# Reading the interface of a minibinder for gamma-glutamylcyclotransferase

The target was a gamma-glutamylcyclotransferase from Bacteroidota, and the starting design was a 63-residue minibinder. All structures and outcomes described here were computed, and none was measured in an experiment.

Target sequence: MTETTDLLFVYGTLLGQSNSAMASFLKENSQIVENGFFPGELYDLGDYPGAVFIAHAPTKVYGTILKLTDWENTLAKLDEYEETGPGFVQPNEYLRKIIQVENLSGRFLNCWVYEYNYSTKNKTLIASGKYLKKGNEFA

Starting design: LEELIKAMIEYAVKQGLSEEEAEELVKIVIPEPKDEPTEEEIDFYQFAFEQSTELLGIGRENQ

Here is the predicted structure of the unmutated complex.
């Protein structure tokens, strides 16, 4: 493997889907270690968000960084759940990529990210780059 | 900053975390607190803490 990491960057409740079974699985197989952002755009897709990486974008996508236990098996299950990969209908809605994420201290971390792969035309931009499933107050 | 941390802990406890769990999450979100964070840093801390709390709350035994 030429590029790999055990870090996953999550910018929505769970990669664009809210599901307690997947959340429990991820909680049991990861720990929260940092928070960060990458340059790009975050879109509201109705019931879940989608983010795209855009080098040097004026906007950022914010999220939570998880360290995965047994990361290869954990990602394989996440891929199956998100229906990402060559064994699923093409084109996939999300593609899993390694993206360089930055924290507030200016440190960079390579993280797996499920990047939105469909057109963002006519999708609502979340200008803040910050998504909360409940739509709660930010304070 | 102390008022923000107090509000963050209160929020996490309301969401079902123990005070100890909330304090540990504060250290993850704000690992090096400074006396006068910018408004952008404060917004980041608030969002990061809320999102991280949501992730810890999903799938919790005593929901």
């Amino acid at each position: 493997m030429t590029e790999t990491t055990d870090l996953l960057f999550v910018y929505g409740t769970l990669l664009g889907q809210s599901n307690s079974a997947m959340a429990s699985f991820l909680k049991e197989n990861s720990q929260i270690v940092e928070n960060g952002f990458f340059p790009g755009e975050l879109y509201d897709l109705g019931d879940y968000p989608g983010a795209v990486f855009i080098a040097h974008a004026p906007t950022k996508v914010y999220g939570t960084i998880l360290k995965l236990t047994d990361w290869e098996n954990t990602l394989a299950k996440l891929d199956e759940y998100e229906e990402t990969g060559p064994g699923f209908v093409q084109p996939n809605e999300y593609l899993r990529k390694i993206i360089q994420v930055e924290n507030l201290s200016g440190r960079f971390l390579n993280c797996w990210v499920y990047e939105y792969n469909y057109s963002t035309k006519n999708k609502t931009l979340i200008a803040s780059g910050k998504y909360l499933k409940k739509g709660n107050e930010f304070a | 900053l102390e008022e923000l941390i107090k509000a963050m802990i209160e929020y996490a406890v309301k969401q079902g975390l123990s005070e100890e769990e909330a304090e540990e999450l504060v250290k993850i979100v704000i690992p090096e607190p400074k006396d006068e964070p910018t408004e952008e840093e404060i917004d980041f801390y608030q969002f990061a803490f809320e999102q991280s709390t949501e992730l810890l709350g999903i799938g919790r035994e005593n929901q």

The binder laid its third helix across target strands and neighboring loops. Its Phe44 rested against the target's Asn35, Gly36, Tyr62 and Leu104, and its Phe47 against Tyr62, Lys130 and Leu132. Further along, binder Gln51 hydrogen-bonded to target Thr64 and nearby backbone, and binder Ser52 to target Asn35. From the second helix, Ile28 reached the target's Ile32 and Val33.

Each variant was compared with the parent sequence, meaning the best design up to that point.

## 1. E54D

E54D was predicted to leave binding essentially unchanged. In the third helix, Glu54 had only grazed the target's Thr13, Leu132, Lys133 and Lys134. The shorter aspartate kept the charge but made no lasting contact, suggesting that those glancing touches contributed little. The parent sequence was kept.

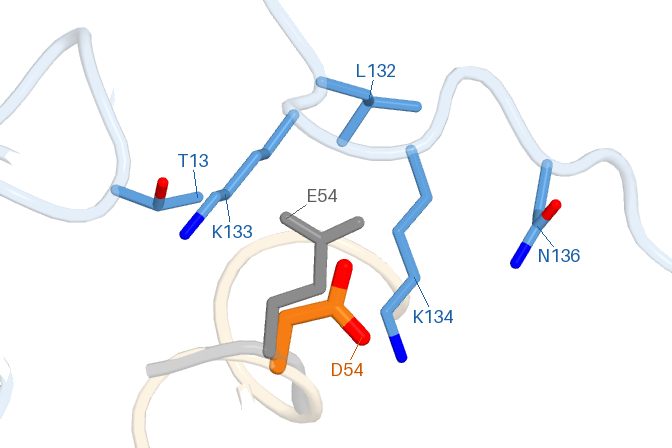
E54D beside target Thr13, Leu132, Lys133 and Lys134, with the old side chain gray, the new one orange and target residues blue. Each close-up shows one of several predicted models, with close polar atoms joined by dashes; the description keeps to bonds found in a majority of the models.

## 2. S52V and L55F

Together, S52V and L55F made no appreciable difference to predicted binding. Valine traded the binder's Ser52 hydrogen bond with target Asn35 for nonpolar contact with Ile32. Binder Leu55 had leaned on target Thr64, whereas phenylalanine reached Leu15, Leu26, Lys27, Ile32 and Leu66. Binder Gln51 meanwhile lost hydrogen bonds to the target backbone, so gains and losses may have canceled. Neither substitution was retained.

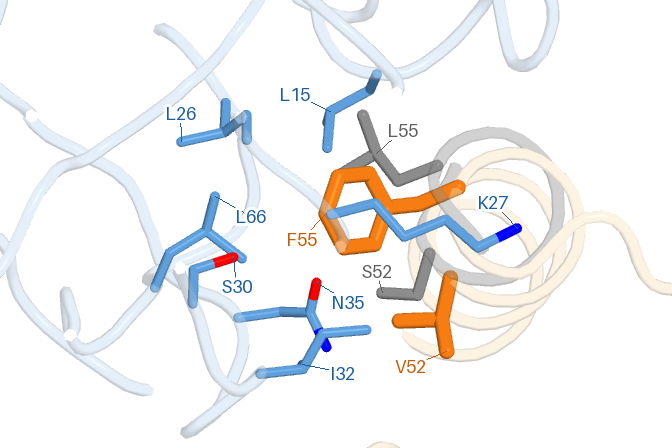
S52V and L55F with target Leu15, Leu26, Lys27, Ile32, Asn35 and Leu66.

## 3. S52V

Alone, S52V was also predicted to be neutral, and it was set aside. Lacking a hydroxyl, valine again gave up the hydrogen bond to target Asn35 and settled against Ile32. Binder position 52 lay within reach of both polar and nonpolar surface, which may explain why either side chain served.

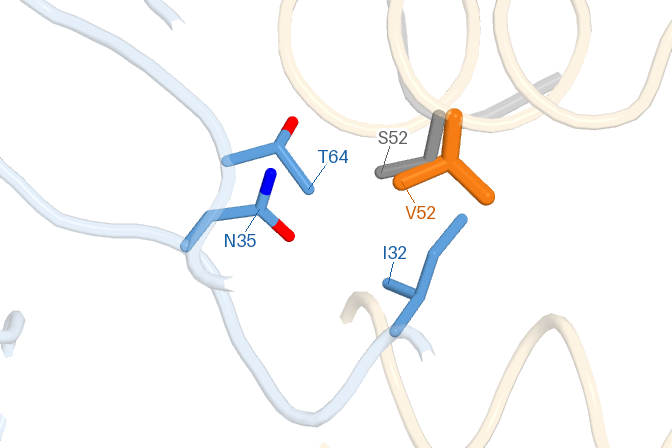
S52V among the target's Ile32, Asn35 and Thr64.

## 4. F47V

Predicted binding held steady with F47V, leaving the parent sequence in place. The binder's ring had spanned target Tyr62, Lys130 and Leu132, while valine reached only Lys130. Binder Gln51 rearranged its hydrogen bonds, and binder Asp43 gained a salt bridge to target Lys130, perhaps compensating. A smaller hydrophobic residue appeared to be enough here.

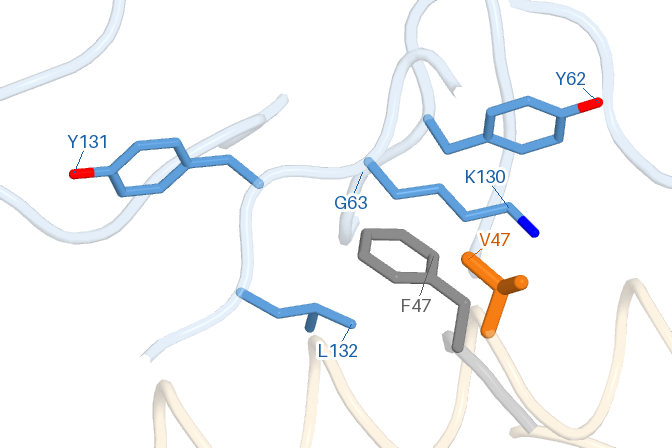
F47V facing target Tyr62, Lys130 and Leu132.

## 5. I58F

The substitution I58F neither improved nor impaired predicted binding and was not kept. In the loop after the third helix, phenylalanine met the same target residue as isoleucine had, Ala23, so its extra bulk found no new partner. A salt bridge between binder Glu61 and target Lys134 brought no evident benefit.

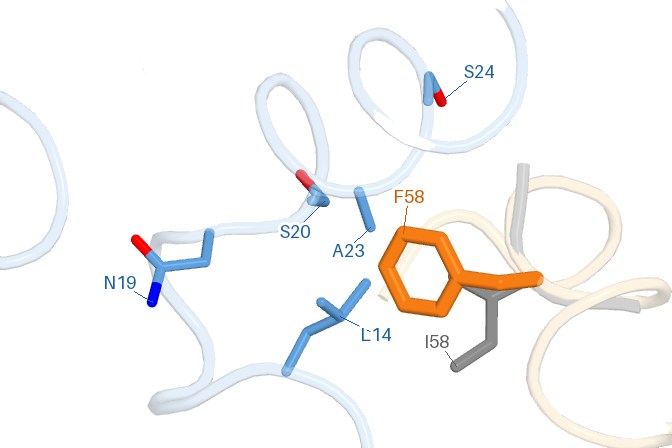
I58F near target Leu14, Asn19, Ala23 and Ser24.

## 6. R60E

With R60E, binding was predicted to stay about the same. Arg60, in the binder's tail, had sat close to the like-charged target Lys27. Glutamate removed that pairing but found no stable partner. Charges on an exposed loop are screened by water and can move apart, so the repulsion was probably mild. Arginine stayed.

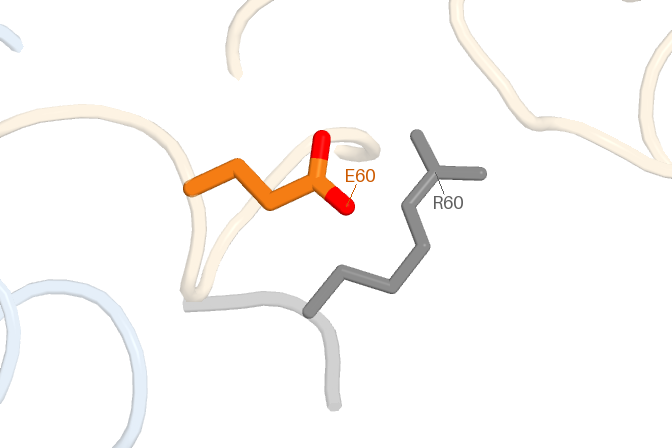
R60E, with the old binder laid onto the new pose and no target residue near enough to draw.

## 7. I28K and F47D

Combining I28K with F47D was predicted to impair binding severely, and the pair was rejected. Binder Ile28 had covered target Ile32 and Val33, and binder Phe47 had covered Tyr62, Lys130 and Leu132. The variant could not be placed reliably, so its contacts were unknown. Burying charges against largely nonpolar surface is costly and was a plausible cause, but the blame could not be divided between the substitutions.

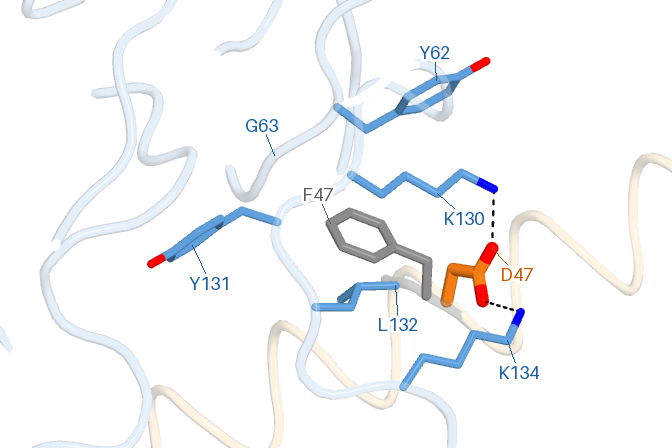
F47D with target Tyr62, Gly63, Lys130, Tyr131 and Leu132.

## 8. I28V and E50R

I28V with E50R had no clear effect on predicted binding. Valine preserved the binder's hydrophobic contact with target Ile32 and Val33. In the third helix, arginine kept Glu50's contact with target Leu132 and extended to Glu137 and Phe138. The leucine probably met the hydrocarbon stem that both side chains share, making the charge secondary. Neither change went forward.

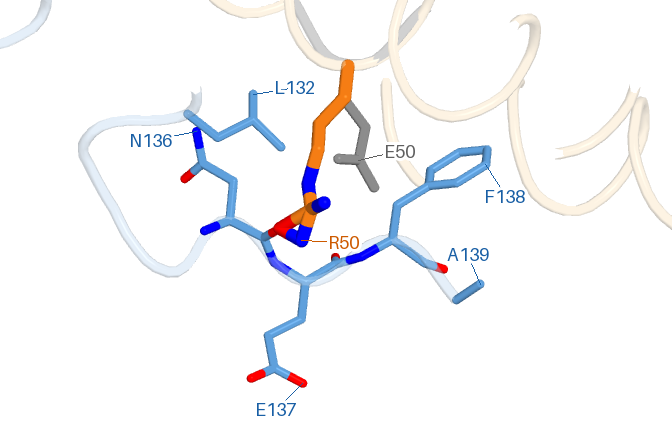
E50R alongside target Leu132, Glu137 and Phe138.

## 9. A48G and E54D

A variant carrying A48G and E54D was predicted to bind about as well as the parent sequence, which was retained. Binder Ala48 had pressed against target Asn35, but glycine only skimmed Asn35 and Thr64. Asp54, like the glutamate before it, stayed at the fringe, here near target Leu15, Lys133 and Asn136. The alanine methyl group seemed dispensable.

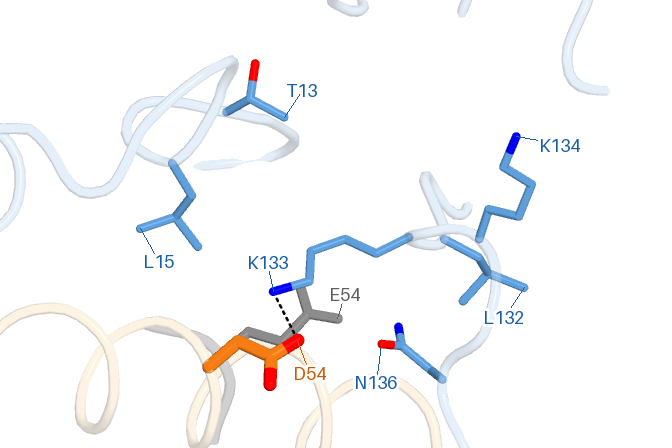
E54D near the target's Leu15, Lys133, Lys134 and Asn136.

## 10. E40D

No real change in binding was predicted for E40D, and it was dropped. Neither glutamate nor aspartate engaged the target consistently from this early position in the third helix, so shortening the side chain had little to disturb.

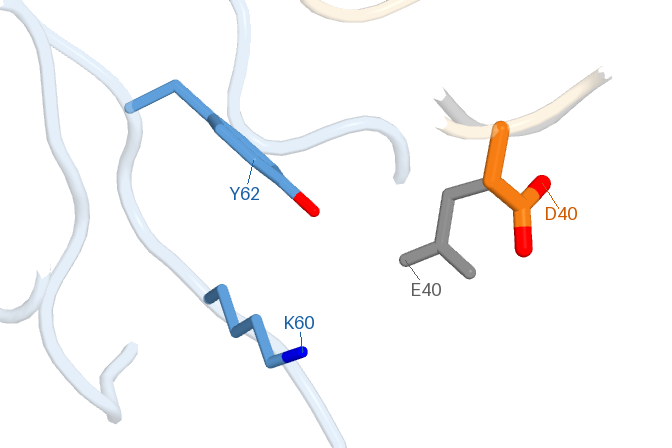
E40D with target Lys60 and Tyr62.

## 11. D43N and A48V

D43N and A48V together were predicted to impair binding, and both were discarded. Binder residue 43 lost its charge but still only brushed target Lys130, while Val48 met target Asn35 as alanine had. Binder Gln51 lost its hold on target Tyr131 and Leu132, though neutral variants had lost that too. A branched side chain may have crowded Asn35, or the missing charge may have mattered; the variant did not separate these possibilities.

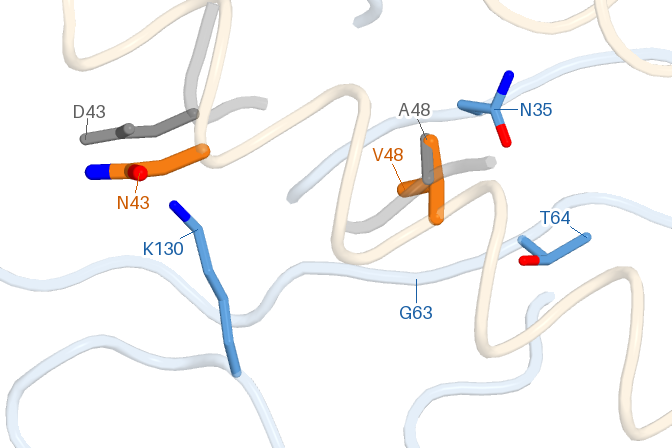
D43N and A48V with target Asn35, Gly63, Thr64 and Lys130.

## 12. G59R

G59R left predicted binding where it was and was not adopted. Neither residue at this binder loop position held on to the target. The neighboring Arg60 no longer sat close to target Lys27, and, as with R60E, relieving that repulsion brought no gain.

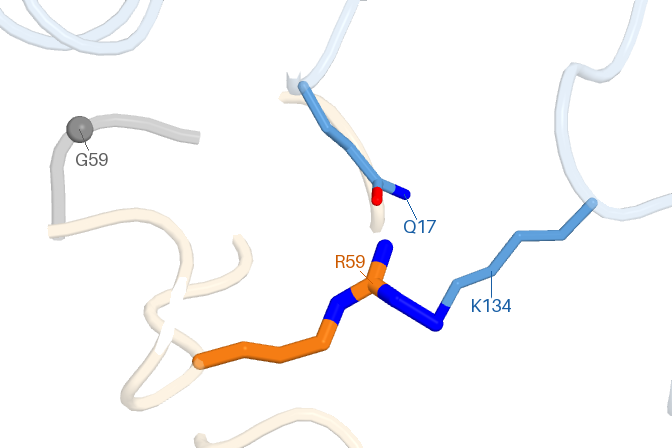
G59R with target Gln17 and Lys134, the old binder laid onto the new pose.

## 13. L1S and A48S

The pair L1S and A48S was predicted to improve binding greatly, and this variant became the parent sequence. The binder's first residue had no lasting target contact before or after. Ser48 lay against target Asn35 just as alanine had, and binder Leu4 gained contact with target Phe138.

These modest shifts did not explain so large a gain. A small polar residue might suit the Asn35 amide, and serine might suit an exposed chain end better than leucine, but neither substitution was tested alone.

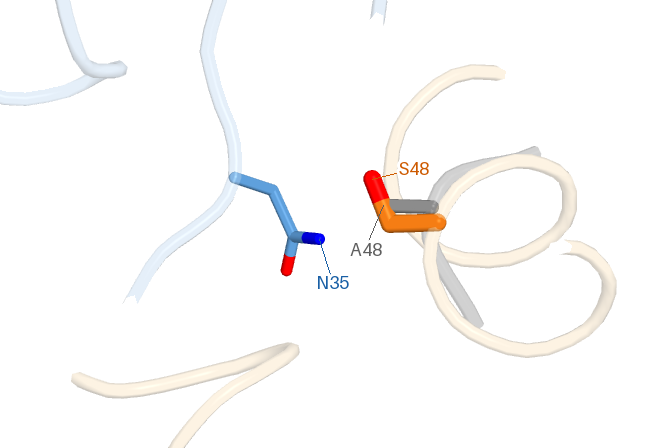
A48S next to target Asn35.

## 14. L55F

On the new parent sequence, L55F was predicted to make little difference. Phenylalanine again moved from leucine's contact with target Thr64 to the largely hydrophobic patch of Leu15, Leu26, Lys27, Ile32 and Leu66. Binder Ile28 lost contact with target Ile32, possibly offsetting this. Touching more surface had again brought no predicted advantage, and leucine remained.

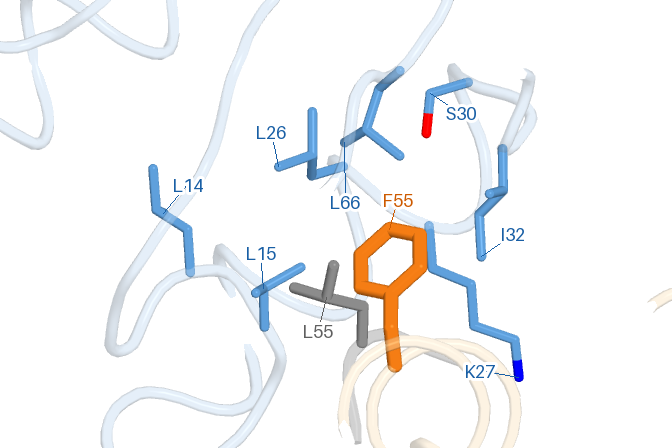
L55F amid target Leu15, Leu26, Lys27, Ile32 and Leu66.

## 15. I28K

By itself, I28K was predicted to impair binding and was rejected. Lysine still touched target Ile32 and hydrogen-bonded to its backbone, but lost isoleucine's contact with Val33. Since valine had been tolerated in variant 8, this second-helix position appeared to prefer a nonpolar side chain. The penalty was smaller than in variant 7, hinting that F47D had contributed there, although the parent sequences differed.

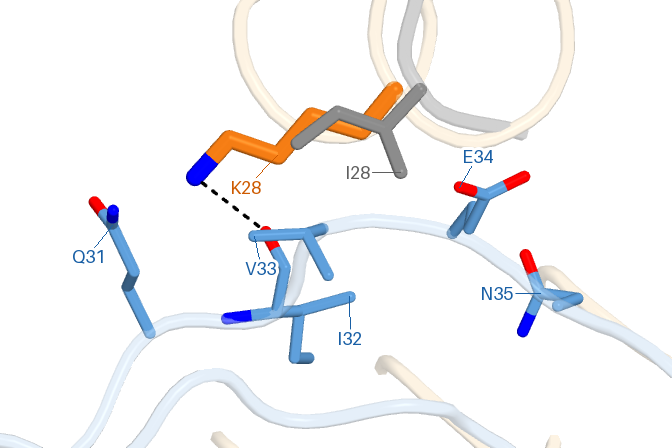
I28K along the target segment from Gln31 to Asn35.

## 16. G57L

G57L was predicted to improve binding and joined L1S and A48S in the parent sequence. At the end of the third helix, glycine had made no steady contact, and leucine merely grazed target Lys27. Elsewhere, binder Ser52 gained hydrogen bonds to target Asn35 and Thr64, and binder Phe44 reached target Phe37. Leucine favors a helix far more than glycine does, so it may have acted indirectly, by steadying the binding helix.

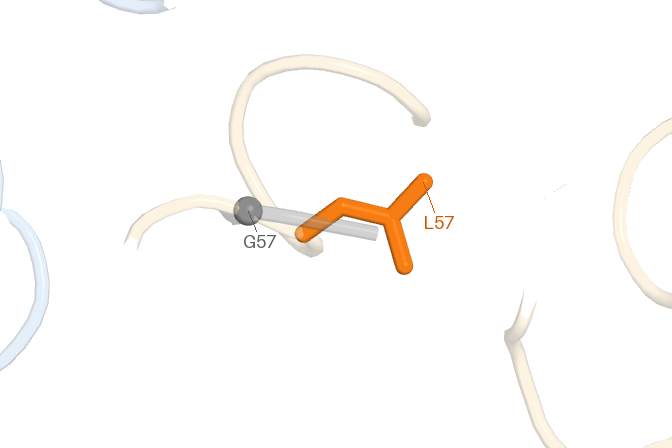
G57L, with no target residue close enough to appear.

## 17. F47E and Q51P

A severe loss of binding was predicted for F47E with Q51P, so neither was kept. Binder Phe47 had rested on target Tyr62, Lys130, Tyr131 and Leu132, while binder Gln51 had hydrogen-bonded to Thr64 and the Tyr131 backbone. No trustworthy pose emerged for the variant. Glutamate put a charge on a largely nonpolar patch, and proline both removed the side-chain amide and risked kinking the helix. Either could have been responsible.

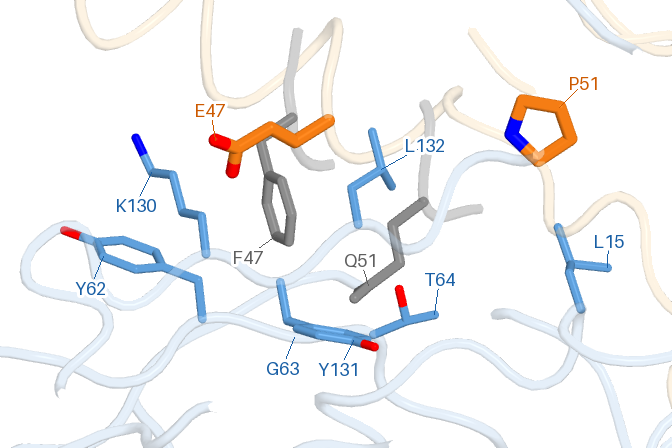
F47E and Q51P with target Tyr62, Thr64, Lys130, Tyr131 and Leu132, the variant laid onto the earlier design's pose.

## 18. V29H

V29H was predicted to impair binding sharply and was discarded. In the second helix, Val29 had hardly reached target Asn35, whereas histidine pressed against it and formed a hydrogen bond. Binder Ser52 lost its hydrogen bonds to target Asn35 and Thr64, and binder Glu50 left target Leu132. Because S52V had been tolerated earlier, the lost bonds were probably not the whole explanation. The bulky ring may have disturbed how the helices sat over Asn35.

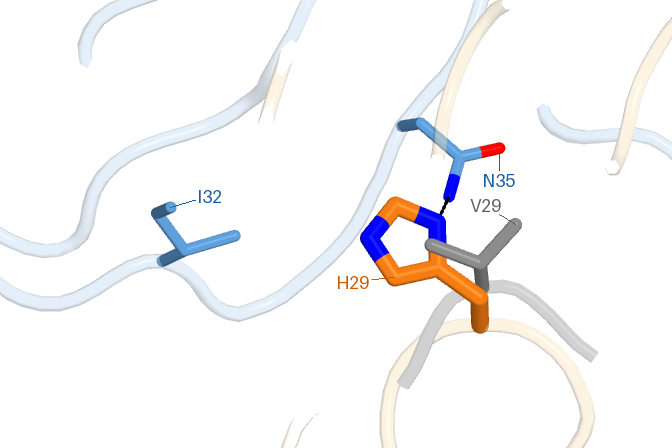
V29H beside target Ile32 and Asn35.

## The final design

The best design was variant 16, carrying L1S, A48S and G57L. It was predicted to bind far better than the starting design, and its interface was modelled with confidence.

Final sequence: SEELIKAMIEYAVKQGLSEEEAEELVKIVIPEPKDEPTEEEIDFYQFSFEQSTELLLIGRENQ

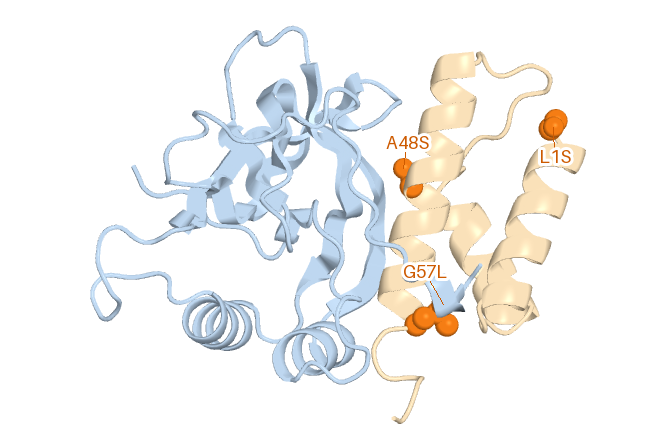
The whole final complex, with the target pale blue, the binder pale orange and the side chains that differ from the start as orange spheres.

## What this target wants from a binder

The predictions favored an intact helix laid across the target's Asn35, Tyr62, Thr64 and Leu132. Binder Phe44 supplied a broad aromatic contact and Gln51 supplied hydrogen bonds, although Phe44 was never varied and Gln51 never alone. Positions 28, 47 and 55 suited hydrophobic side chains, with some latitude in size.

Around target Asn35, the predictions favored compact residues: valine at binder position 29, serine or valine at 52, and a small residue at 48, where serine arrived together with Ser1. Leucine was preferred over glycine at 57, possibly for helix stability. The changes tried at 40, 50, 54 and 58 to 60 mattered little.

The choices to avoid were lysine at 28 and histidine at 29, each unfavorable despite a new hydrogen bond. Acidic residues at 47, proline at 51, and valine at 48 with asparagine at 43 were also disfavored by the predictions, though only ever seen in combination.